# Minibinder design against a Levybacteria anticodon-binding domain

The starting design is a 77-residue minibinder of two helices and four strands, modelled against an aminoacyl-tRNA synthetase class I anticodon-binding domain-containing protein from Candidatus Levybacteria. All structures and binding outcomes here are computed predictions, not measurements.

Target sequence: MIRLAQSRMRKLSDFKDLVIKSPSKELSAKDKEIALKLFNKLSKLEVKQWNEEKILQTLRDIKNNEGISMKDIYFVITGREQGLPLIETMVRIEGRENILKKLQERSS

Starting design: GYLEIRDRLREAGFLAYQGFDDDDPDTVILAVVPADDEDELVGLIKMPMDGDPADAIAFLNPDADEDNIEALKEALQ

Backbone model:
Amino acid sequence: MIRLAQSRMRKLSDFKDLVIKSPSKELSAKDKEIALKLFNKLSKLEVKQWNEEKILQTLRDIKNNEGISMKDIYFVITGREQGLPLIETMVRIEGRENILKKLQERSS
Amino acid sequence: GYLEIRDRLREAGFLAYQGFDDDDPDTVILAVVPADDEDELVGLIKMPMDGDPADAIAFLNPDADEDNIEALKEALQ
Repeated sequence: MIRLAQSRMRKLSDFKDLVIKSPSKELSAKDKEIALKLFNKLSKLEVKQWNEEKILQTLRDIKNNEGISMKDIYFVITGREQGLPLIETMVRIEGRENILKKLQERSS
Repeated sequence: GYLEIRDRLREAGFLAYQGFDDDDPDTVILAVVPADDEDELVGLIKMPMDGDPADAIAFLNPDADEDNIEALKEALQ
């Protein structure tokens, strides 16, 4: 069940501005380690396993097993702290080959 | 869960942008806009991306188009 609440206009406007203005940032050494972990797990998925349900489950497993936050996973994959939805980006917008190539490059 | 909410939004004619809660990096915040007018913020949906969706909360923008607000409320029922 989803609860409904009203929010102040300022808070809603602030969030929209943050999403629109989110800049790309450089990866740290920690982020490169995360990229390697993501690459190792995601590269094991075959082309037909590259679907939204399987990707989300794989990311949950990585988060729980490695202690990596969803925010860090988002940043390492997209290069941004916010923007387009992560799962849609990985499956429908970028696709398996582009994501794996980026993760491999970012892990070095 | 997260995928179901995202699918309901798409079916109702919305798009969402994704950010994260300042205090909980596993909590997603979706900024919901109409697909045909991405400048209009209709609402925010706060939820765990990888956890139990039982505590998802939608914050509605009272200054948005009434028809869009009602469509979002229906999509989230």

The binder's first helix and first strand lie against the target region around Gly83 to Glu88, with binder Gln18 hydrogen-bonding to the backbone there. Its fourth strand pairs with the target's N-terminal segment, and its loops reach the stretch from Leu56 to Lys71. Each round mutates the best design so far, called the reference.

Round 1. The mutations are A16V, D37N, E38L and I57V. Binder Ala16 grazes target Pro85, Glu38 grazes Lys16, and Ile57 grazes Ile2 and Arg3; Asp37 has no lasting contact. The variant seems, in prediction, to bind about as strongly as the reference, which is kept. Val57 also brushes target Ala5, but all four positions remain peripheral, which probably explains the tolerance.

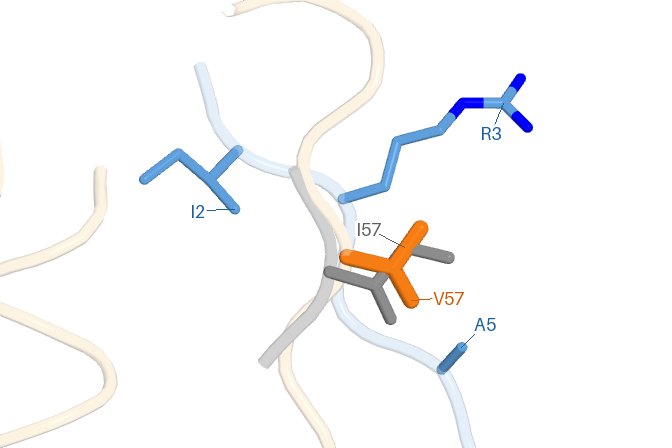
I57V beside target Ile2, Arg3 and Ala5, with the old side chain gray, the new one orange and target residues blue. The close-ups each come from a single predicted structure, whose polar contacts are dashed; the text goes by what most predictions agree on, which may be fewer bonds.

Round 2. A54N and F59R replace an alanine that brushes target Met1 and a ring resting on target Ala5 and Ser7. The predicted grip is no tighter or looser, and the reference stands. Binder Asn54 hydrogen-bonds to the backbone of target Met1, while Arg59 lies against Met9. The new contacts may simply offset the old.

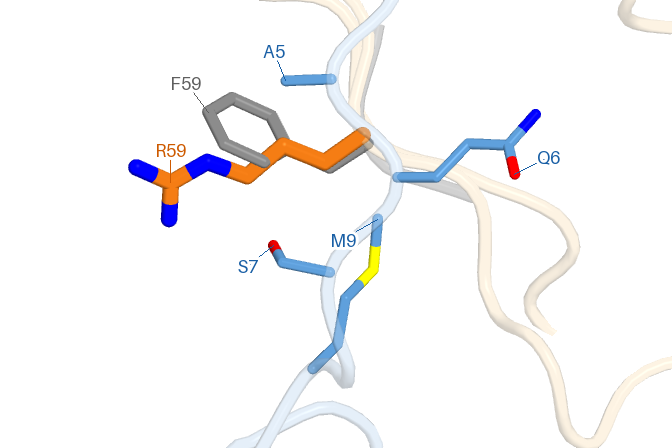
F59R with target Ala5, Gln6, Ser7 and Met9.

Round 3. F59M changes the same ring, and L76G removes a second-helix side chain that contacts target Ile2. With both in place, the binder is expected to bind as before, so neither is kept. Binder Met59 still meets target Ser7, and Gly76 forms a backbone hydrogen bond with Ile2, though the bond from binder Leu60 to target Ala5 disappears. Neither original side chain looks essential.

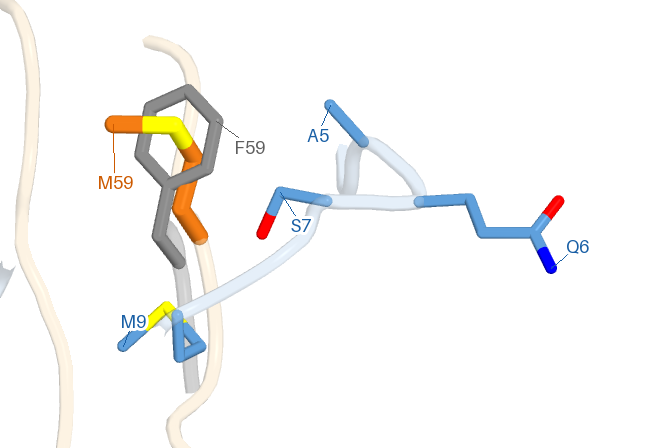
F59M with target Ala5, Gln6, Ser7 and Met9.

Round 4. A31G and I57P alter two strand residues, one packed against target Phe15 and the other skimming target Ile2 and Arg3. Predicted binding is lower, and the pair is dropped. Binder Gly31 leaves target Phe15 and only grazes Val19, while binder Ala56 loses target Ile2. Glycine adds flexibility and proline lacks a backbone NH, so either could unsettle its strand.

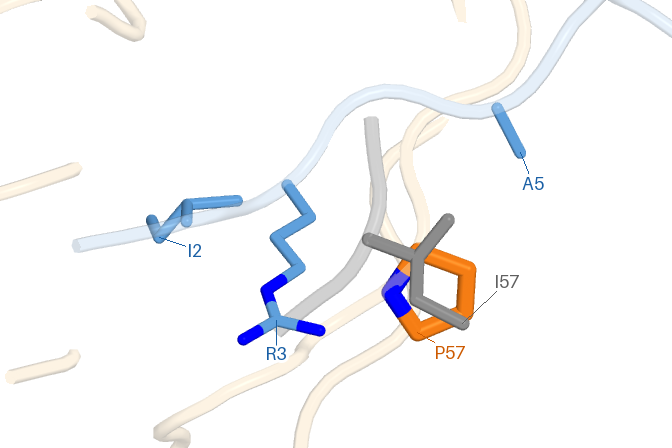
I57P with target Ile2, Arg3 and Ala5.

Round 5. L3A shortens a leucine nestled among target Glu52, Glu53, Leu56 and Ile87, and D55M replaces an aspartate just within reach of target Arg3. The computed call is greatly weakened binding, and the reference stays. The variant has no reliable placement on the target. Losing the leucine's nonpolar bulk is a plausible cause, though D55M cannot be excluded.

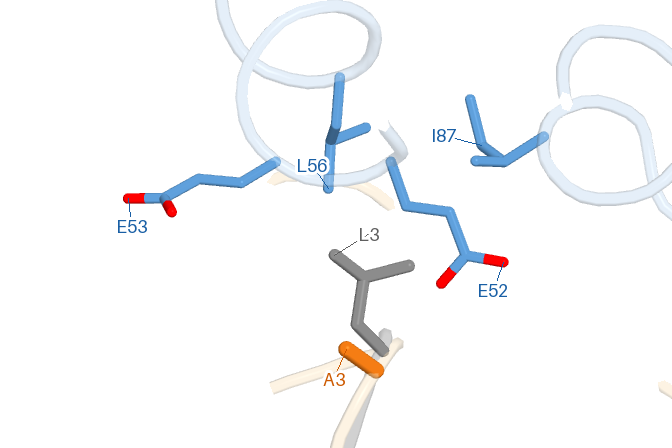
L3A with target Glu52, Glu53, Leu56 and Ile87.

Round 6. P25L is paired with F59I. Binder Pro25 sits against target Ser69 and Lys71, sharing a backbone hydrogen bond with the latter, and Phe59 rests on target Ala5 and Ser7. This binder is predicted to stick far worse than the reference and is discarded. Its position on the target is uncertain. Proline may hold the loop in shape for that bond, but branched Ile59 could also fit poorly.

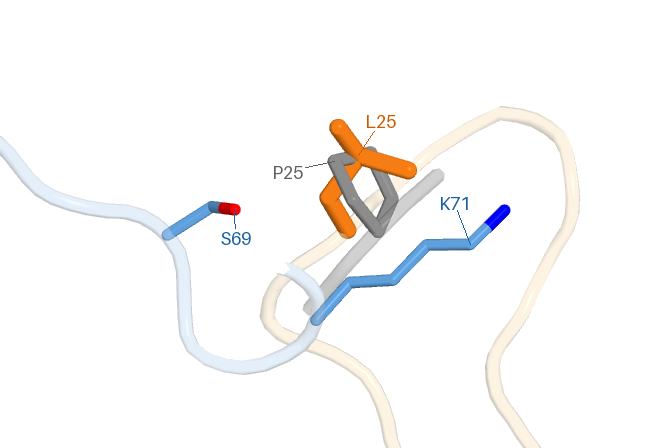
P25L with target Ser69 and Lys71.

Round 7. L30K and A54M change residues that lightly touch target Phe15 and Met1, respectively. The variant appears in the model to bind less strongly, so the reference is retained. Binder Lys30 grazes target Pro85, and Met54 still only brushes Met1. These faint contacts do not explain the decline; a charge in a formerly hydrophobic strand position may disturb the fold.

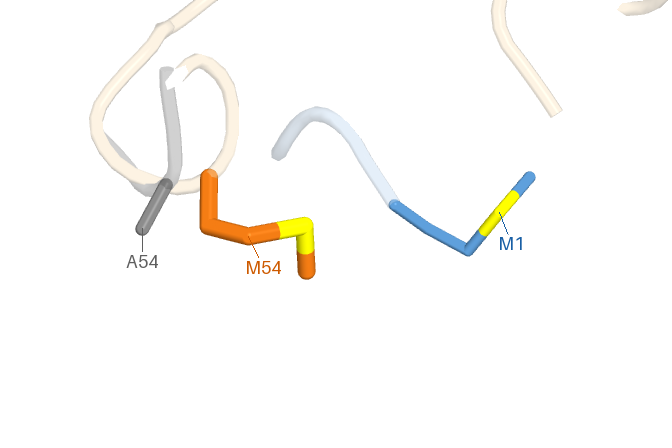
A54M beside target Met1.

Round 8. The mutations are Y17F, I45V, P53D and F59Y. Binder Tyr17 covers target Val19, Gly83 and Leu84, Phe59 lies on Ala5 and Ser7, and the other two have no stable contact. The modelled grip is tighter, and all four enter the reference. Binder Phe17 keeps target Leu84, Asp53 reaches Ile2, and Tyr59 preserves its predecessor's contacts. Shedding a hydroxyl may suit the nonpolar patch around target Leu84, but no single mutation can be credited.

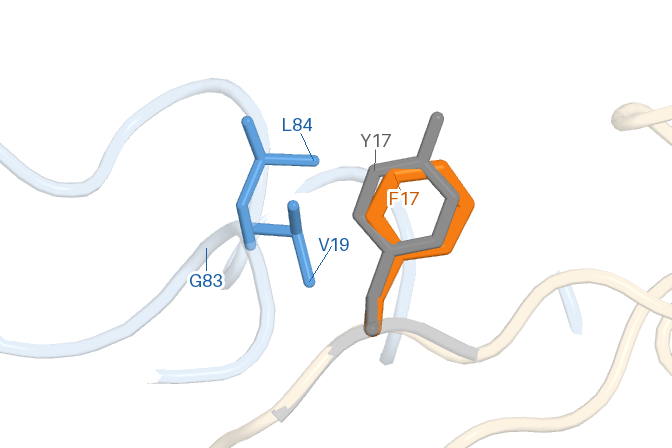
Y17F with target Val19, Gly83 and Leu84.

Round 9. F17M and L41N replace residues now resting on target Leu84 and Met9, respectively. With these substitutions, the binder is predicted to hold on as before, and the reference is unchanged. Binder Met17 spans target Val19, Gly83 and Leu84, and Asn41 meets Leu12. A flexible hydrophobic side chain apparently can stand in for the ring at position 17.

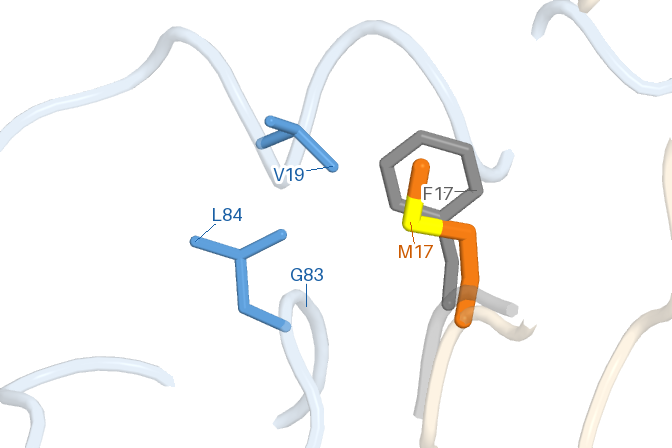
F17M with target Val19, Gly83 and Leu84.

Round 10. F20V, L44M, M49V and A58Q come together. Binder Phe20 contacts target Met70, Lys71 and Tyr74, and Met49 reaches Leu56, Met70, Leu86 and Ile87. Binder Leu44 touches target Met9, while Ala58 makes backbone hydrogen bonds with Arg3 and Ala5. Expected binding is far lower, and the set is rejected. No dependable complex emerges. Valine is probably too short for the hydrophobic sites at 20 and 49, although the four effects cannot be separated.

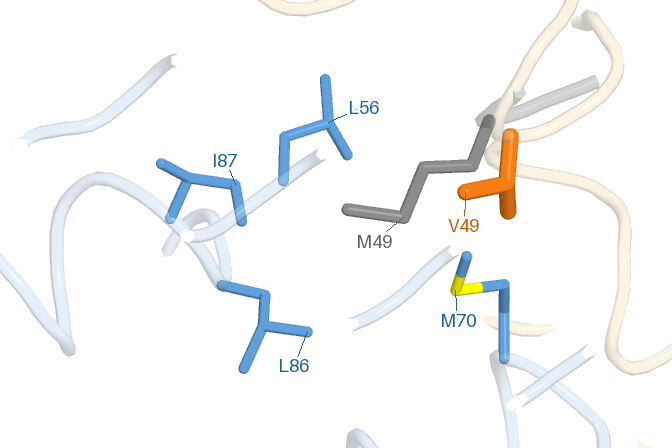
M49V laid onto the reference pose, with target Leu56, Met70, Leu86 and Ile87.

Round 11. Y2Q and F20M remove two rings, one against target Ile87 and the other against target Met70, Lys71 and Tyr74. The prediction calls binding much weaker, so the reference remains. Binder Met20 no longer reaches target Tyr74. Binder Gln2 hydrogen-bonds through the backbone with target Glu52, Leu3 shifts from Glu53 and Leu56 toward Glu88 and Val91, and Arg6 loses its salt bridge to Glu52. Lost aromatic packing and a displaced first helix may both contribute.

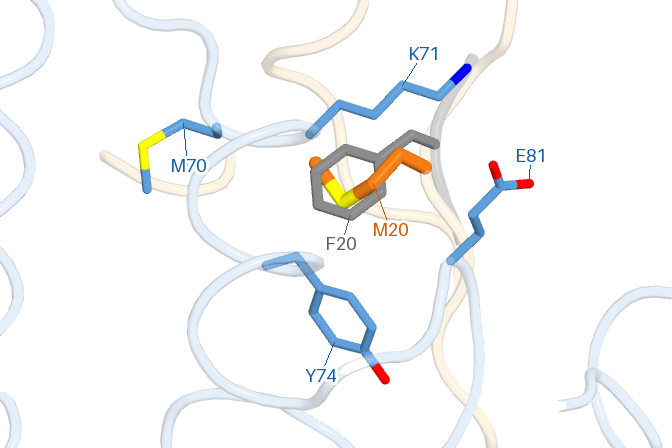
F20M with target Met70, Lys71, Tyr74 and Glu81.

Round 12. L3R puts a charge where leucine meets target Glu52, Glu53, Leu56 and Ile87, and Y59W enlarges the ring on target Ala5 and Ser7. The resulting binder is expected to stick far worse and is set aside. The model finds no convincing way to seat it. Despite the nearby glutamates, position 3 may need a hydrophobic side chain; tryptophan could also crowd position 59.

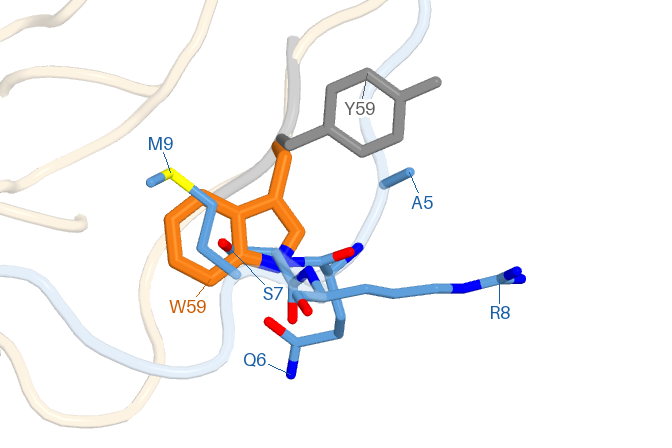
Y59W laid onto the reference pose, with target Ala5 through Met9.

Round 13. A16E lengthens a residue that skims target Pro85. D26N neutralizes an aspartate that forms a salt bridge with target Lys63 and a hydrogen bond to the Met70 backbone. This variant seems, by prediction, to bind more strongly, and it becomes the reference. Binder Glu16 packs against target Pro85 despite the nearby negative charge of Glu88. Binder Asn26 keeps the hydrogen bond and touches target Lys63 and Ser69. Added packing may outweigh the less favorable charges, though either mutation could be responsible.

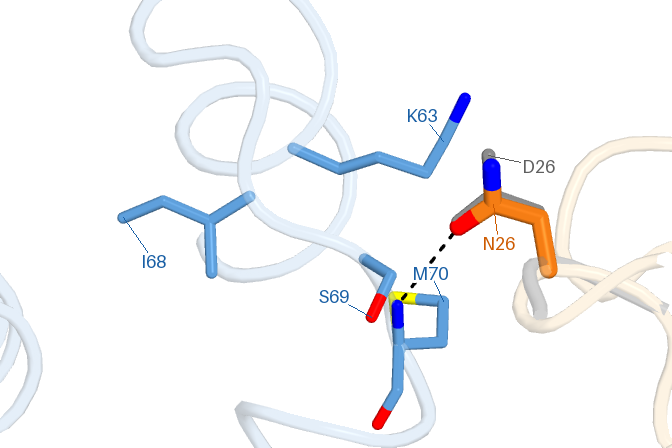
D26N with target Lys63, Ile68, Ser69 and Met70.

Round 14. P48K replaces a proline with no regular target contact, and I57V trims a residue brushing target Ile2, Arg3 and Ala5. The computed grip is far looser, and neither is carried forward. No trustworthy pose is found. Since I57V was tolerated in round 1, suspicion falls on losing the proline, which may position binder Met49.

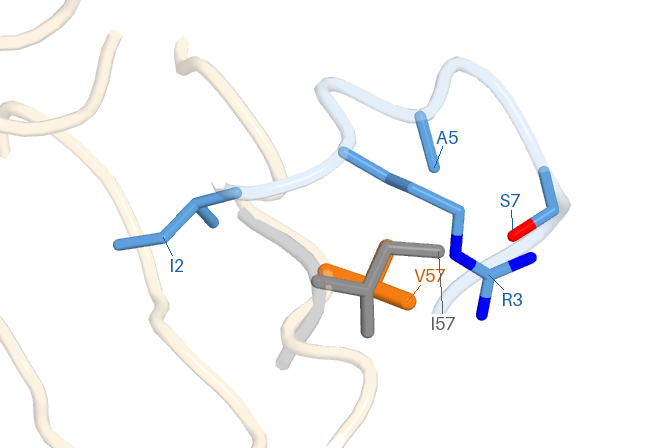
I57V laid onto the reference pose, with target Ile2, Arg3, Ala5 and Ser7.

Round 15. E11D shortens a first-helix residue with no persistent contact, alongside I57V at the fringe of target Ile2, Arg3 and Ala5. Carrying both, the binder is modelled to bind as before, so the reference holds. Binder Asp11 stays clear of the target, Val57 grazes only target Arg3, and Asp53 loses Ile2. This tolerance points further toward P48K as the problem in round 14.

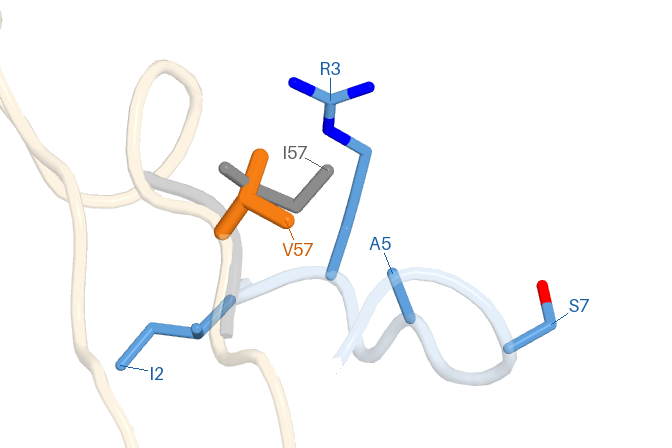
I57V with target Ile2, Arg3, Ala5 and Ser7.

Round 16. I57V, at the same lightly touching position, is joined by P62E in a loop that makes no sustained contact. Predicted binding is steady, and the reference is kept. Binder Glu62 now meets target Ser7, Val57 skims Ile2 and Arg3, and Asp53 again loses Ile2. Small exchanges along this edge seem to matter little.

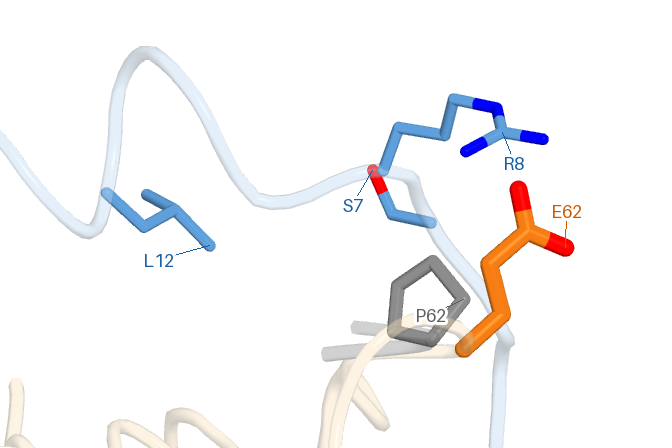
P62E with target Ser7, Arg8 and Leu12.

Round 17. E38L replaces a loop glutamate that now has no lasting contact, and I57V again shortens the residue grazing target Ile2, Arg3 and Ala5. The computed call is improved binding, and both join the reference. Neither new side chain settles on the target. Elsewhere, binder Met49 regains target Leu86, and Asp52 forms a salt bridge with target Arg60 as binder Asp50 leaves it. Any benefit looks indirect and dependent on context, since both mutations were part of the neutral round 1.

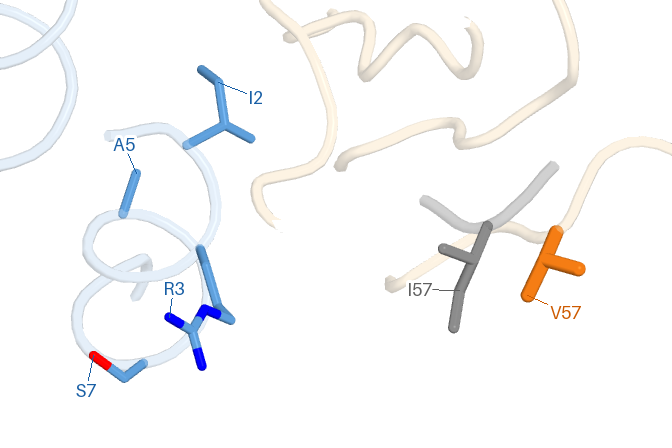
I57V with target Ile2, Arg3, Ala5 and Ser7.

Round 18. The mutations are L3A, A31P, L44Y and L60E. Binder Leu3 lies on target Glu52, Glu53 and Leu56, Ala31 on Phe15, and Leu44 on Gln6 and Met9, while Leu60 grazes Met9. This binder is predicted to stick far worse and is not kept. Binder Ala3 only brushes target Glu52, and Met49 loses Leu56. Binder Pro31 retains target Phe15, Tyr44 moves to Leu12 and Phe15, and Glu60 skims Leu4 and Ala5. Uncovering target Leu56 is a likely cost, as may be a proline within a strand.

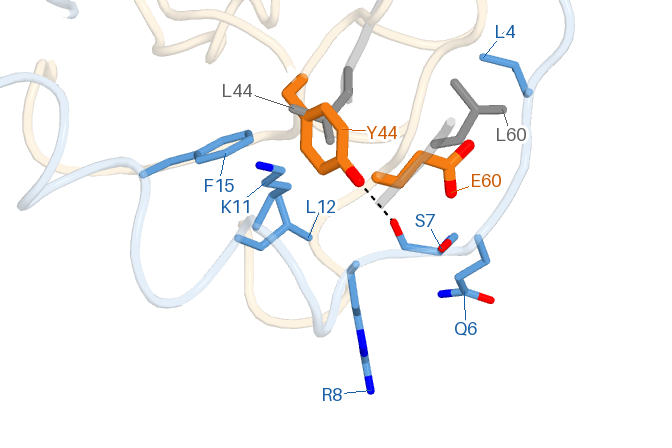
L44Y and L60E with target Leu4, Gln6, Ser7, Arg8, Lys11, Leu12 and Phe15.

The best design overall comes from round 17 and carries A16E, Y17F, D26N, E38L, I45V, P53D, I57V and F59Y. It is predicted to bind far better than the start, with a confidently modelled interface.

Final design: GYLEIRDRLREAGFLEFQGFDDDDPNTVILAVVPADDLDELVGLVKMPMDGDDADAVAYLNPDADEDNIEALKEALQ

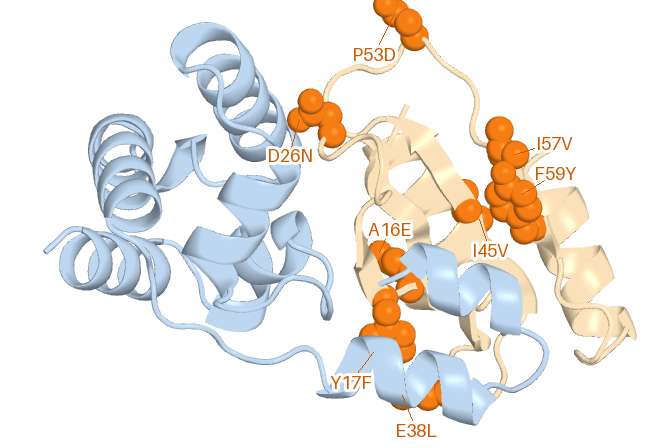
The whole final complex, with the target pale blue, the binder pale orange and side chains that differ from the start as orange spheres.

The predictions favor a binder that covers the target's hydrophobic patches. That means leucine at binder position 3 against target Leu56, an aromatic ring at 20 against Met70 and Tyr74, and long, nonpolar Met49 reaching Leu56, Met70, Leu86 and Ile87. Phenylalanine or methionine at 17 suits the patch at target Val19 and Leu84.

Around these, the favored design keeps hydrogen bonds from binder Gln18, Pro25 and Asn26 to the target backbone. Its salt bridges pair binder Arg6 and Arg10 with target Glu52 and Glu88, and binder Asp50 and Asp52 with target Lys63 and Arg60. Binder position 57 accepts isoleucine or valine, and 59 accepts several side chains.

The predictions argue against shrinking the hydrophobic anchors, charging binder position 3 or 30, replacing Pro25 or Pro48, and putting glycine or proline into the strands. Because mutations always came in groups, each of these preferences is an inference.